Scientist: A helical phenylalanine stands out at this site on our target, a two-component transcriptional regulator from Caballeronia.

The target sequence is: MAIVLVVDDEPAISSSLSFLLHDVGHEVLTASNGAEALELAEQRNPAVVVSDWLMPVMGGAELRRAFARNSVLCSVPFIFMSGTAHSGETQGTAFLQKPFDVAELLEALAECLRNRAHADPYPR

The starting minibinder is: MPSEEEIFEEFAKAIEEMMKGPPIEGLIERFDEFFKEAEKMDESELPQEVRILLYLFKRIKERQ

Folding the sequences together gives this model.
């Protein structure tokens, strides 16, 4: 069991992911934008973020950078959901191209949680 | 036979009902026809939220 933060401005996506991840055995936090996501993360310290890549107001890249600047959140891994091409090299992140297989998401999540259990809090 | 549009609209209704908190088993029975029709479709043609819900419902059915 882990705290998973789901960030997507489409309620159908965030709700369906929340129901699925809860059924798998996780606690799920949902946010509709990057600012809300950051606020929840500061309060709850999620083990992993599953975020849409393109979002209004604050996109996935900006959200990842905001986490990187926070001493507590800088080690939190990201799984991005993207309709097309990935932008730039990112460490501690994974990209899933929509429409992705649900098994791909669950495998990426399990790997993030496995690596977090053994990883240092920040890059050294 | 329901159209693709009708199937996807029923999944949107299922999501709305799940947000209200009724037991999911009752929702599976209520929407079963549309879930079965969606399972016949090529998975690459399904919206992301439909793929997620189909996966979830299959997990629950396999436990019953």
């Amino acid at each position: 069991m882990a705290i998973v933060l789901v960030v997507d401005d489409e309620p159908a996506i965030s709700s369906s992911l929340s129901f699925l991840l809860h059924d798998v055995g996780h606690e799920v936090l949902t946010a509709s934008n990057g600012a809300e996501a950051l606020e929840l993360a500061e309060q709850r310290n999620p083990a992993v973020v599953v975020s849409d890549w393109l979002m209004p107001v604050m996109g996935g890249a900006e959200l990842r950078r905001a986490f990187a600047r926070n001493s507590v959140l800088c080690s939190v891994p990201f799984i991005f959901m993207s309709g097309t091409a990935h932008s730039g090299e990112t460490q501690g992140t994974a990209f899933l191209q929509k429409p992705f297989d649900v098994a791909e998401l669950l495998e990426a999540l399990a790997e993030c949680l496995r690596n977090r259990a053994h990883a240092d809090p920040y890059p050294r | 036979m329901p159209s693709e549009e009708e199937i996807f609209e029923e999944f949107a209704k299922a999501i709305e009902e799940m947000m209200k908190g009724p037991p999911i088993e009752g929702l599976i029975e209520r929407f079963d026809e549309f879930f079965k029709e969606a399972e016949k479709m090529d998975e690459s043609e399904l919206p992301q939220e439909v793929r997620i819900l189909l996966y979830l419902f299959k997990r629950i059915k396999e436990r019953q």

How are replacements in the binder judged?

Colleague: Structures and binding effects alike are computed by a model, not measured. Each variant is compared with the parent, the best design so far.

Scientist: Take I to Y at position 15, Q to I at 48, I to S at 52 and Y to S at 55. On the target, the old residues touch, respectively, A12; I13, P99 and F100; S16, L17, L20 and V102; and L20, V102 and L106.

Colleague: Predicted binding is far weaker, with no reliable pose. The serines probably leave hydrophobic surface uncovered, though no replacement is isolated.

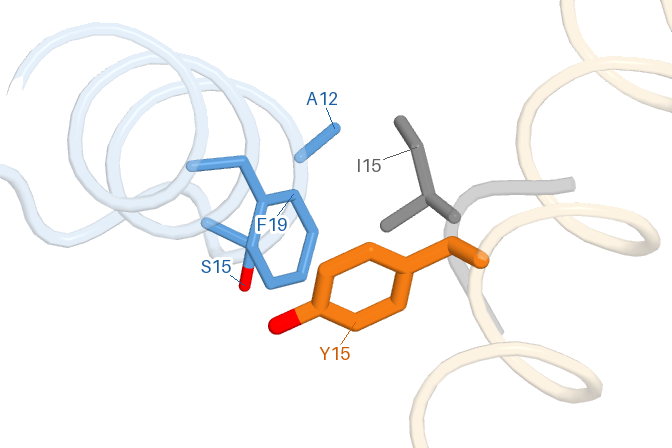
I to Y at 15, overlaid on the parent's pose near target A12, S15 and F19, with the old side chain gray, the new orange and the target blue. The close-ups each come from a single predicted structure, whose polar contacts are dashed; a bond that most other predictions lack is treated as absent in the text.

Scientist: What about L to V at position 27, E to K at 45 and I to V at 52? Only I52 has steady contacts, with target S16, L17, L20 and V102.

Colleague: Predicted binding is stronger, so this becomes the parent. The smaller valine keeps the same partners, and the contacts don't explain the gain.

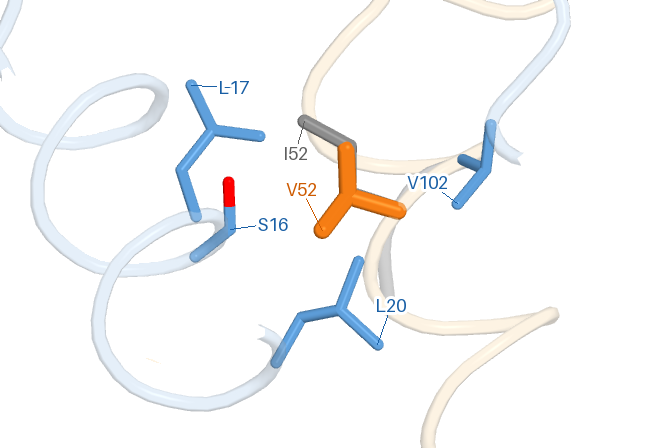
I to V at 52, with target S16, L17, L20 and V102.

Scientist: Now E to R at position 29, F to Y at 34, E to V at 43 and R to V at 51. The first two lack steady contacts. E43 lies near target D101, while R51 salt-bridges to D101 and hydrogen-bonds to target P99's backbone.

Colleague: This gives stronger predicted binding, and all four carry forward. V43 grazes target P99, V51 grazes P99, F100 and V102, and binder E49 now sits near target E10. Removing the repulsion at 43 may outweigh losing the salt bridge.

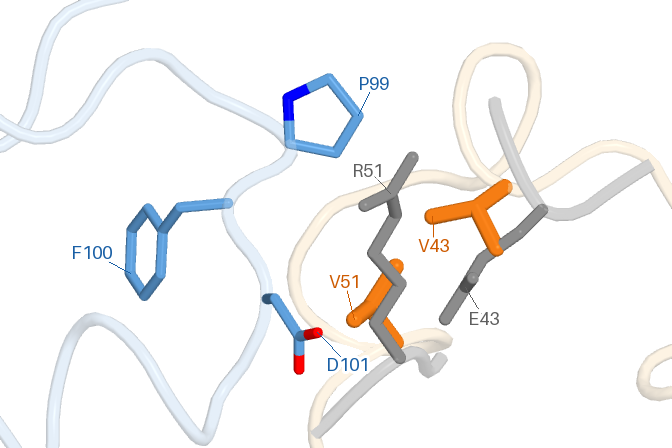
R to V at 51 and E to V at 43, with target P99, F100 and D101.

Scientist: And I to L at position 15, with P to E at 22? I15 rests against target A12; P22 has no steady partner.

Colleague: Predicted binding is stronger, making this the parent. L15 reaches target A12, S15, S16 and F19, although binder M19 leaves F19. Leucine branches farther from the backbone, which may help it lie along the target helix.

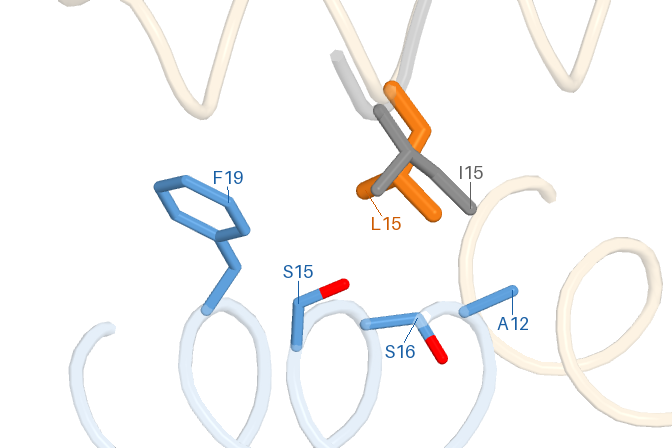
I to L at 15, with target A12, S15, S16 and F19.

Scientist: Consider E to A at position 37, off the interface, and Y to E at 55, where tyrosine covers target L20, V102 and L106.

Colleague: Predicted binding is about the same, so the parent stays. E55 retains only target V102, which binder V52 loses. The contacts don't explain this tolerance.

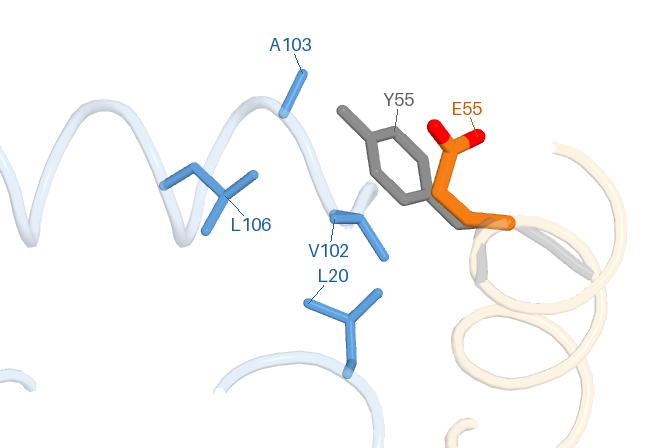
Y to E at 55, with target L20, V102, A103 and L106.

Scientist: What of K to N at position 20, E to A at 25 and F to Y at 31? None steadily touches the target.

Colleague: Little changes in predicted binding, and the parent remains. The new residues make no lasting contacts either, which probably explains it.

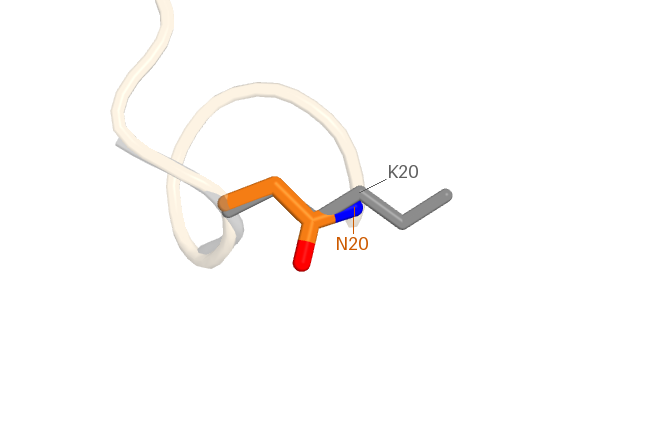
K to N at 20, with no target residue close enough to draw.

Scientist: Try L to Q at position 15 and L to P at 53. L15 meets target A12, S15, S16 and F19; L53 meets S16.

Colleague: Predicted binding is much weaker, and no dependable pose emerges. Proline likely disrupts the binder's third helix, while glutamine puts a polar group into a largely hydrophobic contact.

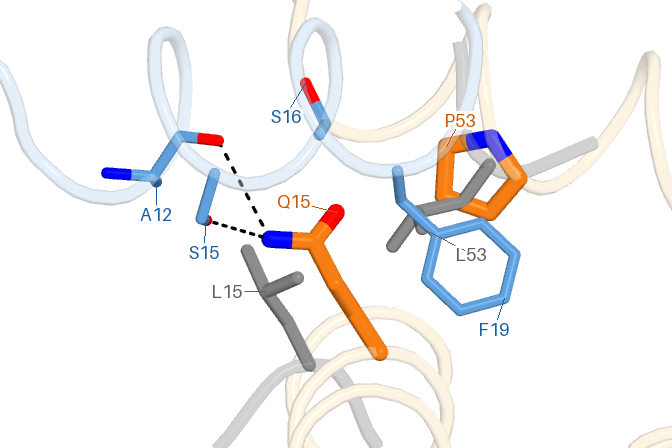
L to Q at 15 and L to P at 53, with target A12, S15, S16 and F19.

Scientist: How about V to A at position 43, L to V at 46 and E to V at 49? The first two brush target P99; E49 touches target A12, near E10.

Colleague: The result is far weaker predicted binding. V49 contacts target A12 and I13, but binder F8 now meets A12 and S15, L15 loses both plus S16, and binder E4 approaches target E10. The first helix may have shifted unfavorably.

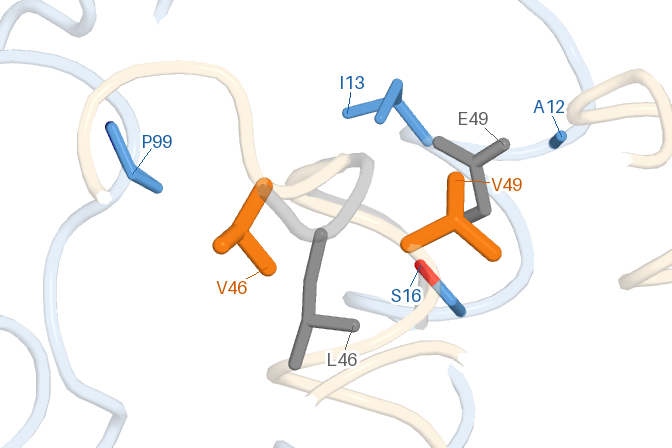
E to V at 49 and L to V at 46, with target A12, I13, S16 and P99.

Scientist: Take L to Y at position 15, Q to H at 48, Y to K at 55 and L to F at 56. L15 and L56 share target F19, Q48 hydrogen-bonds to target F100's backbone, and Y55 covers target L20, V102 and L106.

Colleague: Predicted binding is far weaker, without a trustworthy pose. Bulkier rings may crowd target F19, and histidine may miss the hydrogen bond.

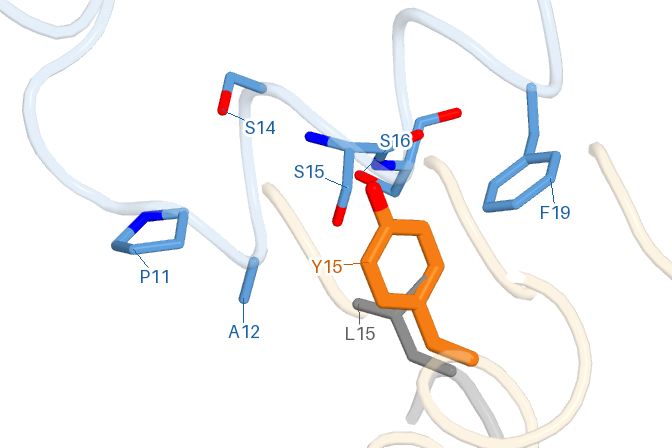
L to Y at 15, overlaid on the parent's pose near target A12, S15, S16 and F19.

Scientist: And V to I at position 51, with L to A at 56? V51 skims target P99, F100 and V102; L56 lies against target F19, L20 and D23.

Colleague: Much weaker binding is predicted. I51 settles against target P99, but A56 keeps only F19. Binder I24 and I60 reach F19 as L15 leaves it. Alanine probably opens a gap that rearrangement cannot fill.

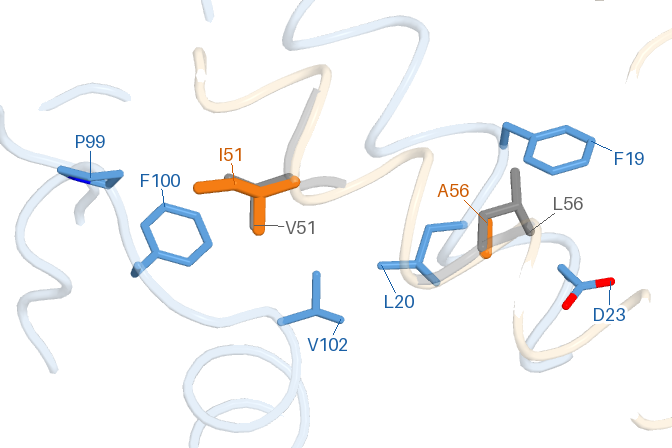
L to A at 56 and V to I at 51, with target F19, L20, D23 and P99.

Scientist: Suppose Y to E at position 55 comes with F to Y at 57. Y55 covers target L20, V102 and L106; F57 has no steady partner.

Colleague: Predicted binding is essentially unchanged, and the parent stands. E55 touches target L20 and V102, perhaps through its methylene groups. Both glutamate variants suggest the ring is dispensable.

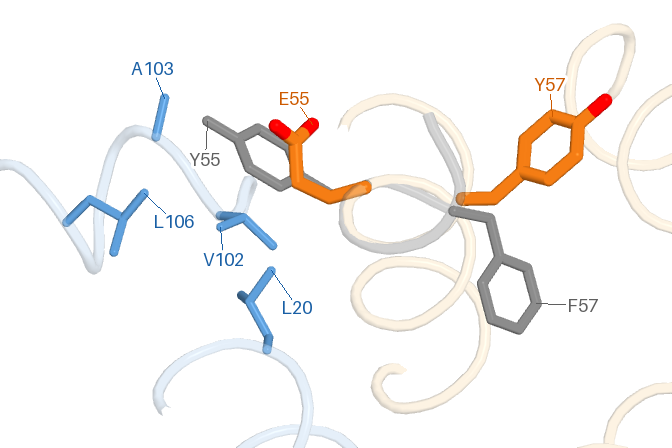
Y to E at 55 and F to Y at 57, with target L20, V102, A103 and L106.

Scientist: Now L to I at position 46, Q to D at 48, L to E at 53 and I to R at 60. L46 and I60 graze target P99 and D23, respectively. Q48 meets target I13, P99 and F100, and L53 meets S16.

Colleague: Predicted binding is far weaker, and the pose is uncertain. Aspartate may be too short for glutamine's hydrogen bond, and burying either new acid could be costly.

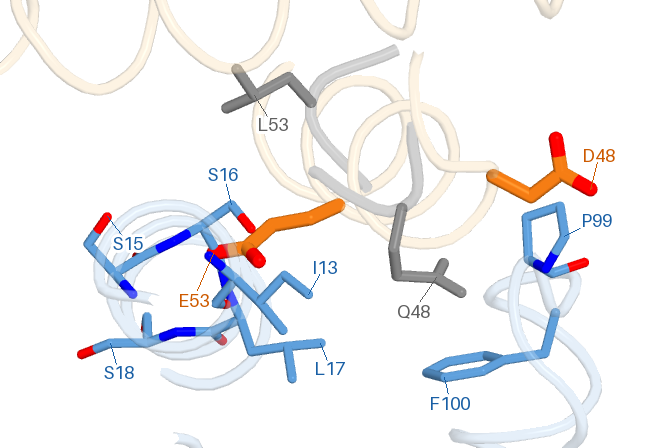
Q to D at 48 and L to E at 53, overlaid on the parent's pose near target I13, S16, P99 and F100.

Scientist: What about I to K at position 24, E to D at 49, Y to G at 55 and I to Y at 60? I24 and I60 skim target F19 and D23, respectively; E49 touches target A12, and Y55 target L20, V102 and L106.

Colleague: This variant has much weaker predicted binding. D49 adds target I13, but G55 only grazes V102, K24 and Y60 lack steady contacts, and binder L15 loses target A12, S15 and S16. Glycine may both remove packing and loosen the helix.

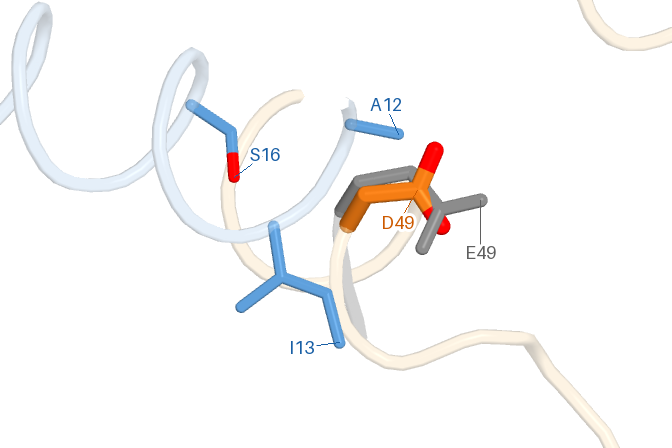
E to D at 49, with target A12, I13 and S16.

Scientist: Consider M to H at position 18, R to Y at 59 and R to Q at 63. M18 contacts target F19, and both arginines salt-bridge to target D23.

Colleague: Predicted binding is far weaker, with no credible placement. Losing the positive charges facing D23 is a plausible cause, though histidine may contribute.

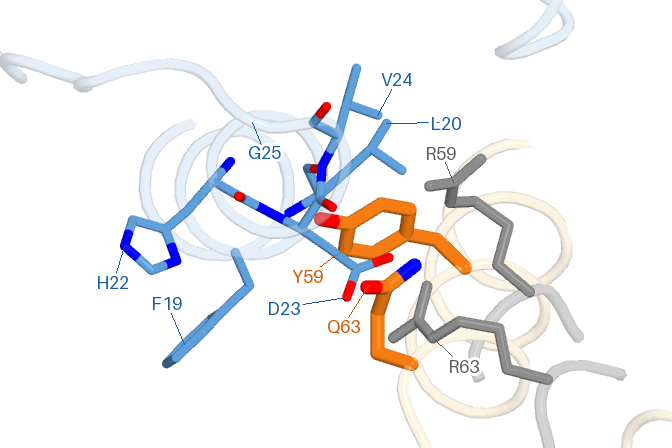
R to Y at 59 and R to Q at 63, overlaid on the parent's pose near target F19, L20 and D23.

Scientist: And M to E at position 18, with R to K at 59? Their target partners are F19 and D23, respectively.

Colleague: Predicted binding comes out much weaker. K59 keeps the salt bridge, but E18 has no steady contact, and binder L15 loses target A12, S15 and S16. An acid probably suits F19's ring poorly, although lysine isn't cleared.

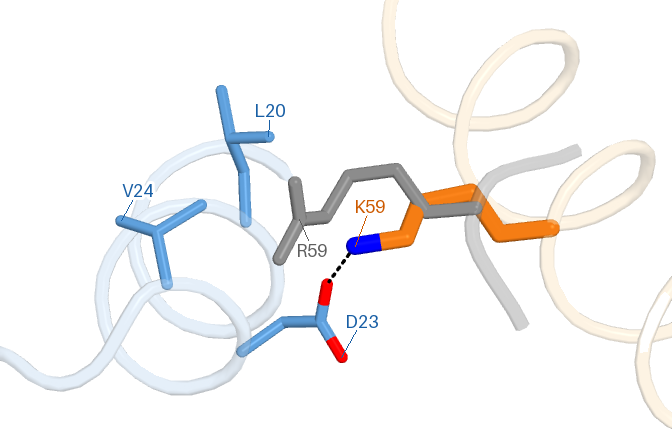
R to K at 59, with target L20, D23 and V24.

Scientist: Try L to V at position 15, V to W at 43 and Y to W at 55. L15 spans target A12, S15, S16 and F19, V43 brushes P99, and Y55 covers L20, V102 and L106.

Colleague: Far weaker binding is predicted. W55 adds target V24 and W43 grazes P99 and D101, but V15 only skims A12 and S15, and binder V52 loses target V102. Valine seems too short, and the tryptophans may disturb the fit.

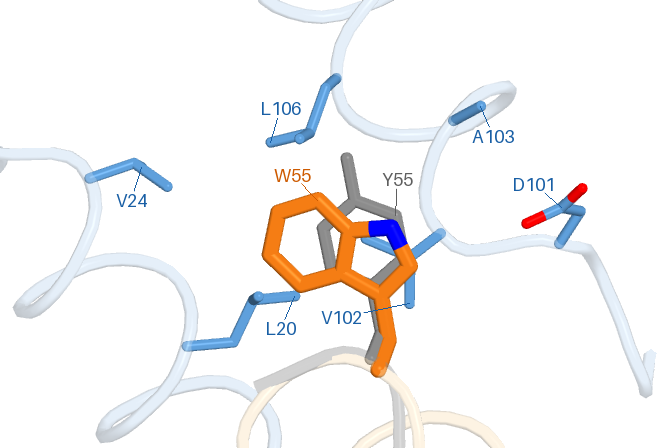
Y to W at 55, with target L20, V24, V102 and L106.

Scientist: Which design is best overall?

Colleague: The fourth variant, whose predicted binding is far stronger than the start's, with a confidently modelled interface. It carries L15, E22, V27, R29, Y34, V43, K45, V51 and V52.

Its sequence is: MPSEEEIFEEFAKALEEMMKGEPIEGVIRRFDEYFKEAEKMDVSKLPQEVVVLLYLFKRIKERQ

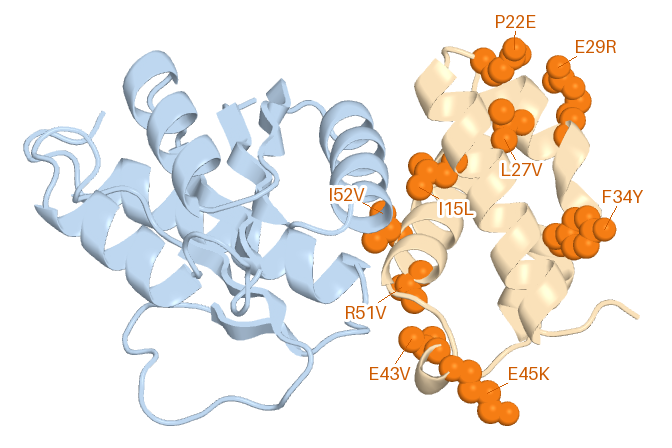
The final complex, with the target pale blue, the binder pale orange and side chains differing from the start as orange spheres.

Scientist: So what does this target want from a binder?

Colleague: The predictions favor aliphatic side chains around target F19: leucine at binder positions 15 and 56, and methionine at 18. They favor valine at 52 against target L17, L20 and V102, leucine at 53 against S16, glutamine at 48 for F100's backbone, and arginines at 59 and 63 facing D23. Binder position 55 accepts tyrosine or glutamate, and a neutral residue at 43 may help near target D101.

Replacements come in groups, so individual roles remain inferences. Still, the predictions argue against proline or glycine in the binder's third helix, shorter side chains at 15 or 56, and acids at 18, 48 or 53.